# Fitting a minibinder to a helix-turn-helix regulator

A site that mixes hydrophobic side chains, charges and exposed backbone poses a chemical problem: a binder must cover the greasy parts without leaving the polar groups short of partners. Here the site belongs to a helix-turn-helix transcriptional regulator from Bacilli, possibly just one domain of it, and the binder is an 89-residue helical protein. All structures and binding outcomes below are predicted, not measured.

Target: MSNSLGERVRQKRLSLNLTVQELAQKADVSASYIYAIESGQRGSRIEKLSKIAKALETSLPDIWPYDA

Starting binder: SNMAKARMAILRPREKRALTRFARLLDQLEAAKSKKLRRKIRRAIRATKYEILNIIKEMAKINPAVLKYLGLTEESLKEWEEELEAEEQ

This is the structural model for those sequences.
């Protein structure tokens, strides 16, 4: 496995030139949730991850797979 | 072991398909207008969440590092399972 959930979310957010606040607003989740996800501090809530994936213009399995 | 690697190779694509189905079901629920259809979609969502949870548990038995990569802990898995059981009513 090359990248964790937080690393994948961060990289895709940066590729879209979004701040954490902008992603949070687009995904309709709190900015603190995005920070926690990206830092590896906070757990996966599958409904919120689906919203985050949509906001990142990608799919849920693209940000939340286990590939190792 | 070769058995562990083979089982993981089966589990990974199943997880991806279940995640794809879950995301599609959420879209369908958002678009659905009738109470009957929404109830059917909610049941499918719940079943898919159980499927995903069970696949993750199986992968974690093979490789405990899976939880960390998915942003999960043993405690978060317990919370997820409890939420699903509460939805059964």
């Amino acid at each position: 496995m090359s990248n964790s959930l937080g690393e994948r979310v961060r990289q895709k957010r940066l590729s879209l030139n979004l701040t954490v606040q902008e992603l949070a607003q687009k995904a309709d989740v709190s900015a603190s949730y995005i920070y926690a996800i990206e830092s590896g501090q906070r757990g996966s809530r599958i409904e919120k991850l689906s919203k985050i994936a949509k906001a990142l213009e990608t799919s849920l399995p693209d940000i939340w797979p286990y590939d190792a | 072991s070769n058995m562990a690697k083979a089982r993981m190779a089966i589990l990974r694509p199943r997880e991806k398909r279940a995640l794809t189905r879950f995301a599609r079901l959420l879209d369908q629920l958002e678009a659905a207008k009738s109470k009957k259809l929404r109830r059917k979609i909610r049941r499918a969502i719940r079943a898919t969440k159980y499927e995903i949870l069970n696949i993750i548990k199986e992968m974690a038995k093979i490789n405990p590092a899976v939880l960390k990569y998915l942003g999960l802990t043993e405690e978060s898995l317990k919370e997820w399972e409890e939420e699903l059981e509460a939805e059964e009513q």

Each mutant is made from the best design so far, the incumbent, and compared with it.

## Around the target's amino terminus

The first mutant has glutamate in place of Gly71, a binder loop residue whose backbone hydrogen-bonds to that of target Ser44. At a quick pass, the change seems to help predicted binding. Glu71 keeps that bond, lies against target Leu5 and Gly40, and hydrogen-bonds to the Gly6 backbone. Gly6 sits near the start of a helix, where free amide groups probably welcome a carboxylate. Elsewhere, binder Glu15 gains a hydrogen bond to target Trp64, while binder Met8 and Arg12 lose contacts. Glu71 is carried forward.

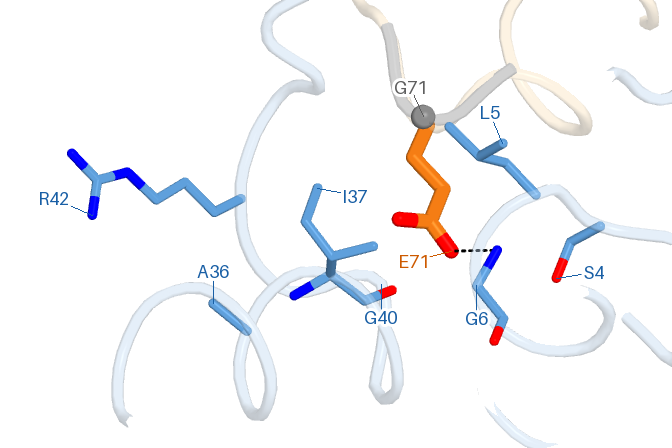
Glutamate in place of Gly71 near target Leu5, Gly6 and Gly40, with the old residue gray, the new one orange and the target blue. Each close-up shows one of several predicted models, with close polar atoms joined by dashes; the text counts only contacts that most of the models share.

Binder Tyr69, in helix 3, touches target Met1, Pro65 and Ala68 and pairs backbones with Leu5. If lysine is engineered in its place, the target is expected to find the binder a tighter partner. Lys69 keeps the Leu5 and Pro65 contacts and hydrogen-bonds to the backbone of target Ser2, while binder Leu19 picks up target Pro61. The gain may owe as much to removing tyrosine as to adding lysine. Lys69 joins Glu71 in the incumbent.

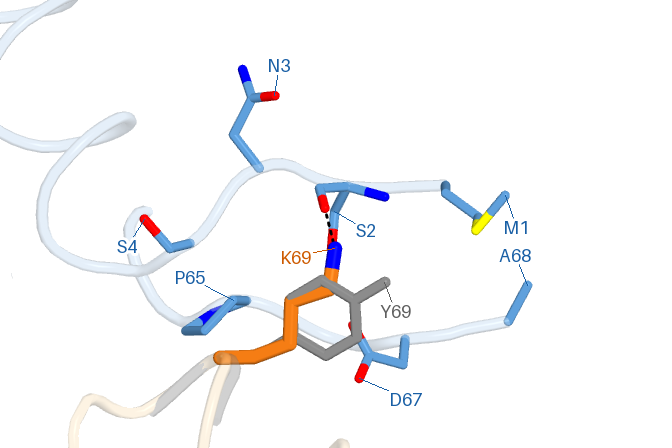
Lysine in place of Tyr69, near target Met1, Ser2 and Pro65.

## Helix 1 and the binder's loop

Binder Asp27, in helix 1, forms a salt bridge with target Lys54. Asparagine in its place leaves predicted binding where it was. The amide hydrogen-bonds to the same lysine, so a neutral partner apparently suffices. Asp27 stays.

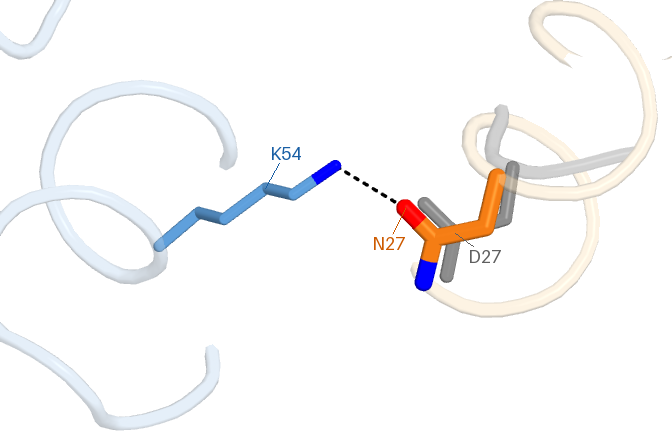
Asparagine in place of Asp27, beside target Lys54.

Next comes alanine in place of Lys16, a helix 1 residue resting against target Tyr66. Under this change, modelled binding is worse. Ala16 still touches Tyr66 and adds a hydrogen bond through its backbone, but a methyl group probably covers the ring less well than lysine's long chain.

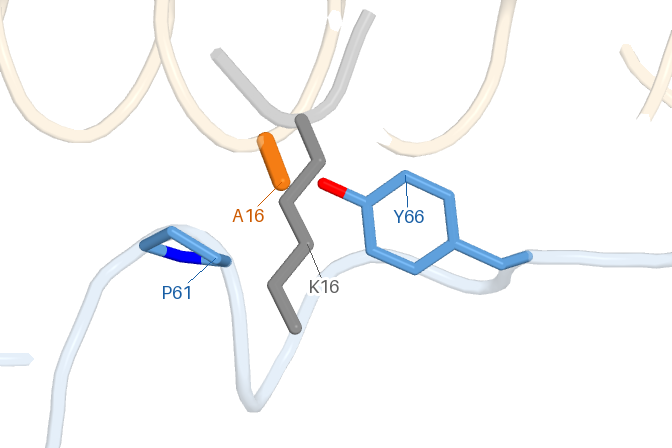
Alanine in place of Lys16, near target Pro61 and Tyr66.

In the binder's loop, Leu72 lies against target Gly43. When aspartate is introduced in its place, the predicted complex is far weaker. Asp72 still meets Gly43, but the binder shifts, parting its Glu15 from target Trp64 and its Lys16 from target Tyr66. A hydrophobic residue may be needed to hold this loop in position.

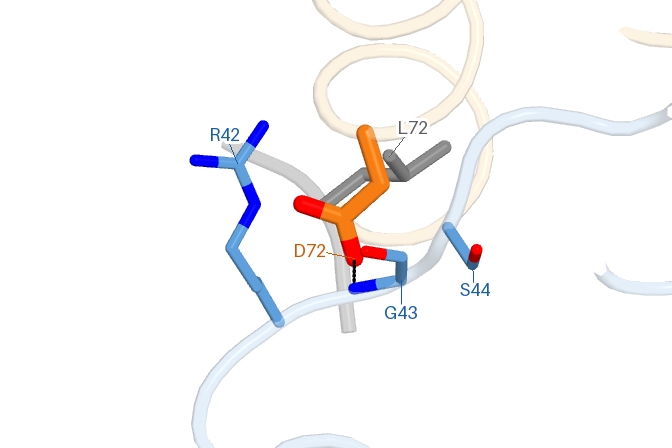
Aspartate in place of Leu72, near target Arg42, Gly43 and Ser44.

Another mutant has valine in place of Lys16, the neighbor of target Tyr66. A quick look at the prediction suggests that it hurts binding. Val16 reaches Tyr66, but binder Leu19 no longer does. A short, branched side chain seems a poor substitute for lysine's reach or charge.

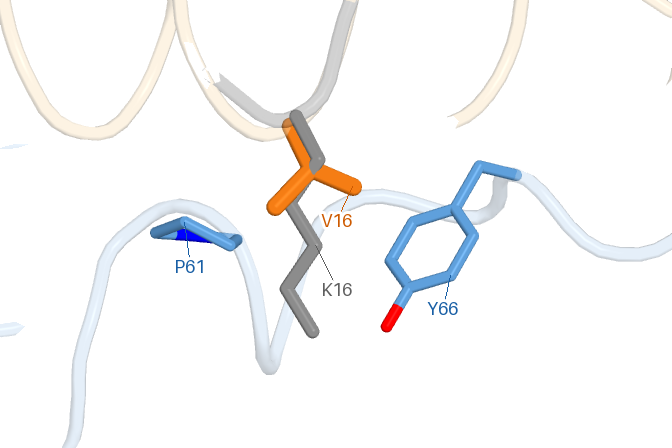
Valine in place of Lys16, near target Pro61 and Tyr66.

## Helix 3 and the hydrophobic patch

Binder Lys69 bonds to the backbones of target Ser2 and Leu5 and touches Pro65. With phenylalanine in its place, the target is predicted to find an essentially unchanged partner. The Ser2 bond goes, the other contacts remain, and the ring spreads over target Met1, Ser4 and Ala68. Positive charge therefore looks dispensable, and tyrosine's drawback may be its hydroxyl. The incumbent keeps Lys69.

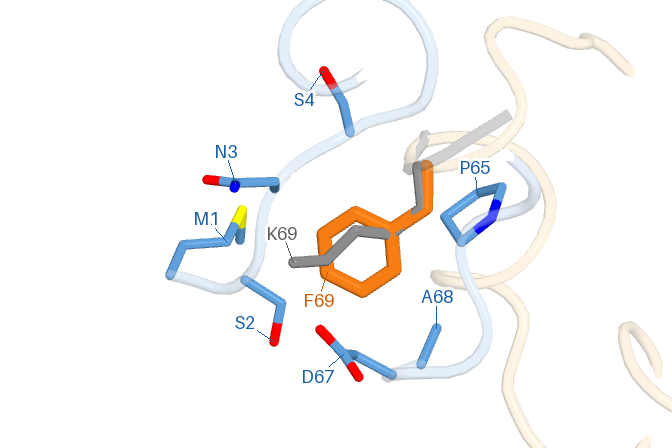
Phenylalanine in place of Lys69, near target Met1, Ser4, Pro65 and Ala68.

Binder Phe22, in helix 1, contacts target Ile46, Glu47 and Leu60. Tyrosine, when placed here, leaves computed binding about level. It holds Ile46 and Leu60 but lets go of Glu47, while binder Glu79 gains a salt bridge to target Arg45. The shared aromatic ring probably does the main work. Phe22 remains.

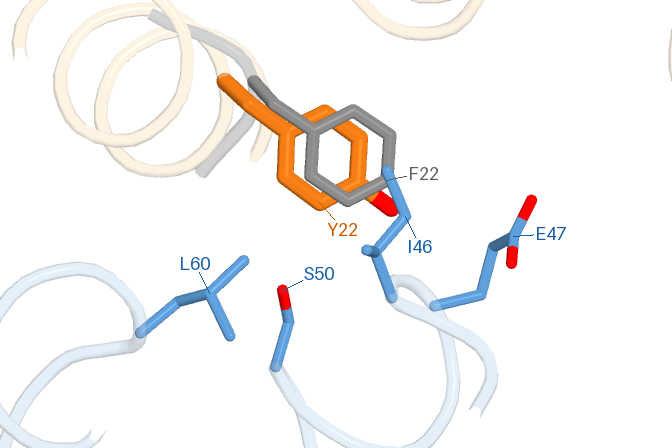
Tyrosine in place of Phe22, near target Ile46, Glu47 and Leu60.

One turn away, binder Leu19 nestles among target Leu60, Pro61, Trp64 and Tyr66. With methionine in its place, predicted binding is far worse. Met19 retains Leu60 and Trp64 but loses Pro61 and Tyr66. Both side chains are hydrophobic, so shape is the likely difference.

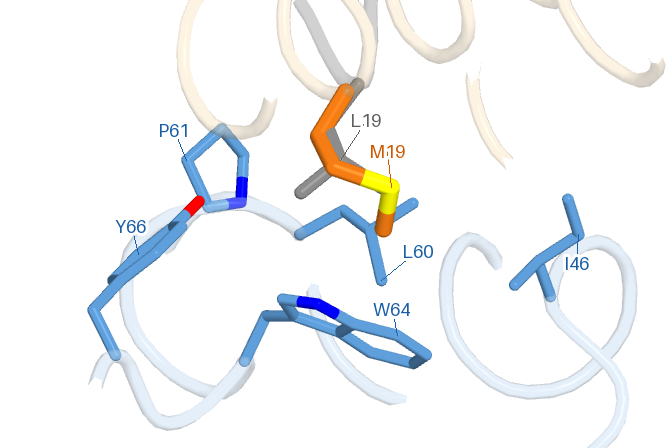
Methionine in place of Leu19, among target Leu60, Pro61, Trp64 and Tyr66.

## Facing the target loop around Gly43

Binder Glu71 hydrogen-bonds to the backbone of target Gly6 and touches Gly40. When valine takes its place, the modelled complex is weaker. Val71 contacts target Gly40 and Arg42 and pairs backbones with Gly43. Its side chain cannot bond to Gly6, which plausibly costs more than the new contacts return.

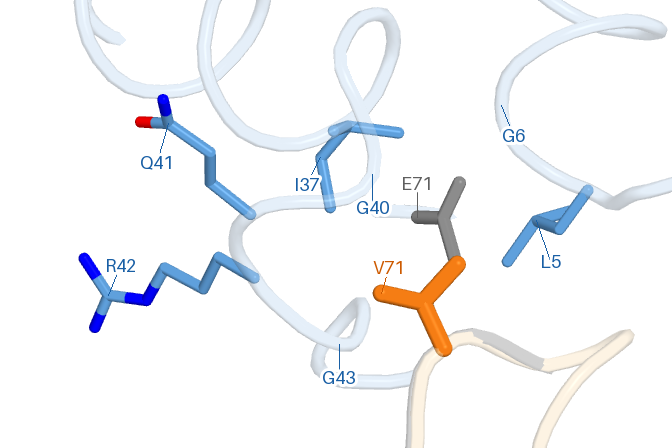
Valine in place of Glu71, near target Gly6, Gly40, Arg42 and Gly43.

Now consider lysine in place of Leu72, the loop residue against target Gly43. In brief, it seems to hurt predicted binding severely. The Gly43 contact survives, but the binder moves: its Ile56 and Leu70 leave target Trp64, and its Lys69 loses the backbone bond to target Leu5. Since either charge disturbs the arrangement, leucine's nonpolar character probably matters.

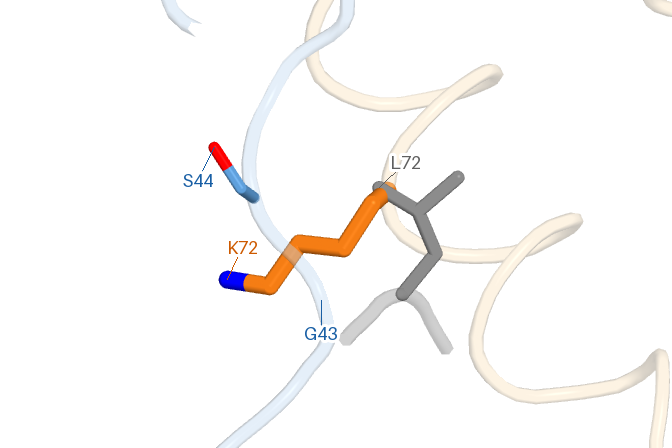
Lysine in place of Leu72 near target Gly43 and Ser44, with the old binder laid onto the new pose.

## Around the target's carboxyl terminus

Binder Val66, in helix 3, makes no lasting contact with the target in the incumbent. Isoleucine in its place shifts computed binding unfavorably. Ile66 finds no stable partner either, while binder Glu15 and Leu19 lose target Tyr66, and Leu19 also loses Pro61. The extra bulk may act indirectly, but the contacts do not show how.

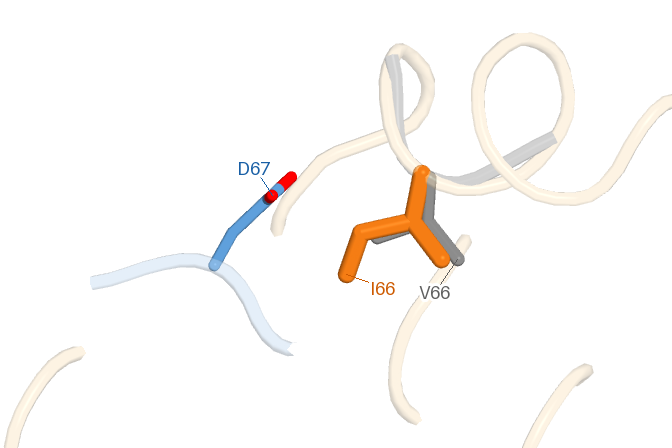
Isoleucine in place of Val66, with target Asp67.

The next mutant puts isoleucine in place of Leu19, which touches target Leu60, Pro61, Trp64 and Tyr66. Under this change, binding is expected to be worse. Ile19 keeps all but Tyr66. Moving the branch toward the backbone seems to spoil the fit, though less than methionine does, perhaps because Pro61 stays covered.

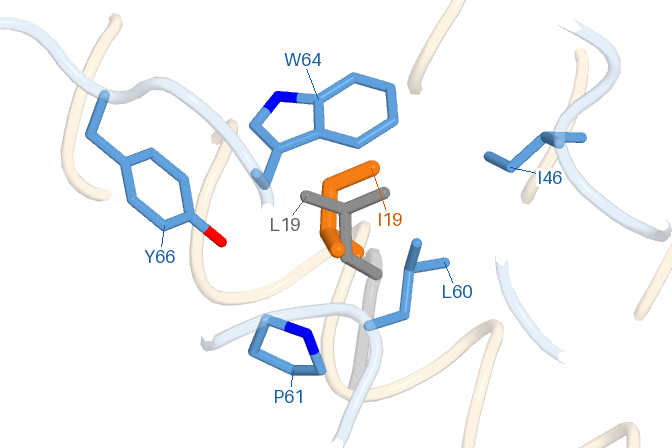
Isoleucine in place of Leu19, among target Leu60, Pro61, Trp64 and Tyr66.

## Polar groups at target Gly6 and Lys54

Binder Glu71 spans target Gly6 and Gly40. When tyrosine is introduced in its place, the predicted complex is much weaker. Tyr71 hydrogen-bonds to target Ser4 and the Gly6 backbone and presses against Leu5, Ile37 and Gly40. However, binder Lys69 loses its backbone bond to Leu5, and binder Leu19 loses target Tyr66. The ring may crowd its neighbors, and a neutral bond to Gly6 apparently cannot replace the carboxylate.

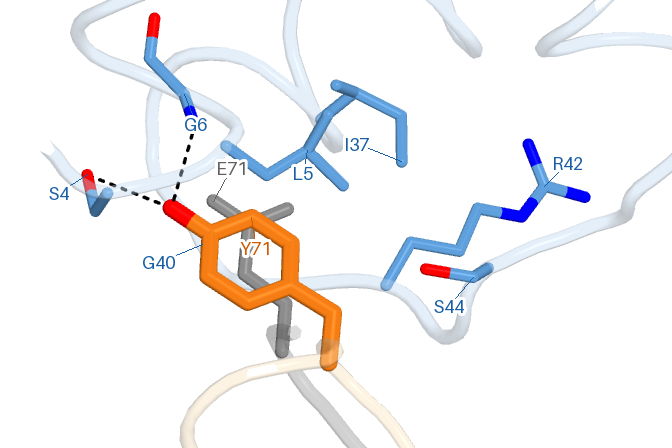
Tyrosine in place of Glu71, near target Ser4, Leu5, Gly6 and Ile37.

In helix 1, take glutamine in place of Glu30, which forms a salt bridge with target Lys54. On a quick reading, the prediction seems binding-neutral. Gln30 only grazes the lysine, so this bridge probably adds little, perhaps because binder Asp27 also serves it. Glu30 stays.

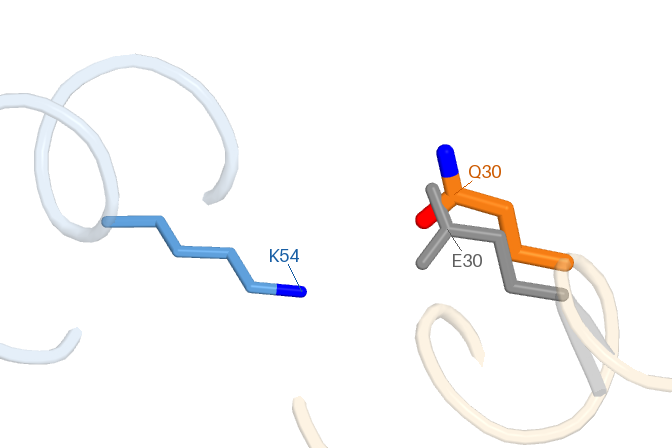
Glutamine in place of Glu30, beside target Lys54.

Back in the loop, leucine goes in place of Glu71, the partner of target Gly6 and Gly40. The target is predicted to find this mutant a looser partner. Leu71 contacts target Leu5, Ile37 and Gly40 and makes backbone bonds with Gly43 and Ser44, but the Gly6 bond is gone. As with valine, hydrophobic contact seems not to repay the loss of the carboxylate.

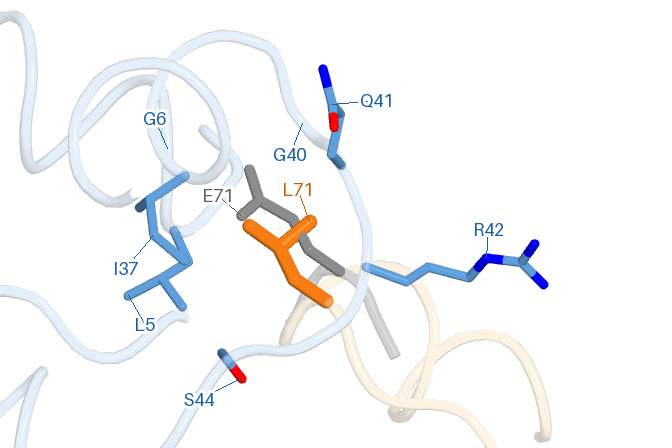
Leucine in place of Glu71, near target Leu5, Ile37, Gly40 and Ser44.

## The whole interface

The best design by predicted binding has glutamate in place of Gly71 and lysine in place of Tyr69.

Final binder: SNMAKARMAILRPREKRALTRFARLLDQLEAAKSKKLRRKIRRAIRATKYEILNIIKEMAKINPAVLKKLELTEESLKEWEEELEAEEQ

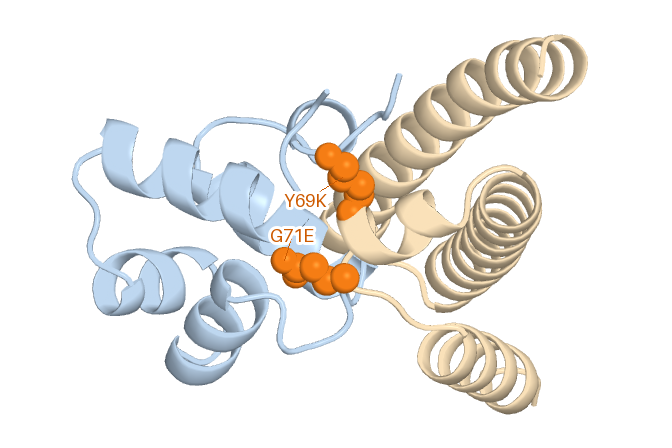
The final complex, with the target pale blue, the binder pale orange, and the changed side chains, Lys69 and Glu71, as orange spheres.

The predictions favor a closely fitted hydrophobic center: leucine at binder position 19 against target Leu60, Pro61, Trp64 and Tyr66, an aromatic ring at 22 over target Ile46 and Leu60, and lysine's long chain at 16 beside Tyr66. Binder Glu15, Ile56 and Leu70 also meet target Trp64, though these positions are untested.

Near the target's amino terminus, they favor glutamate at binder position 71, lysine or phenylalanine at 69, and leucine at 72 in the adjoining loop. Either acid facing target Lys54 can become an amide on its own with little predicted effect. The changes they disfavor are a charge at 72, methionine or isoleucine at 19, short side chains at 16, isoleucine at 66, and hydrophobic or aromatic residues at 71, even when these touch more of the target.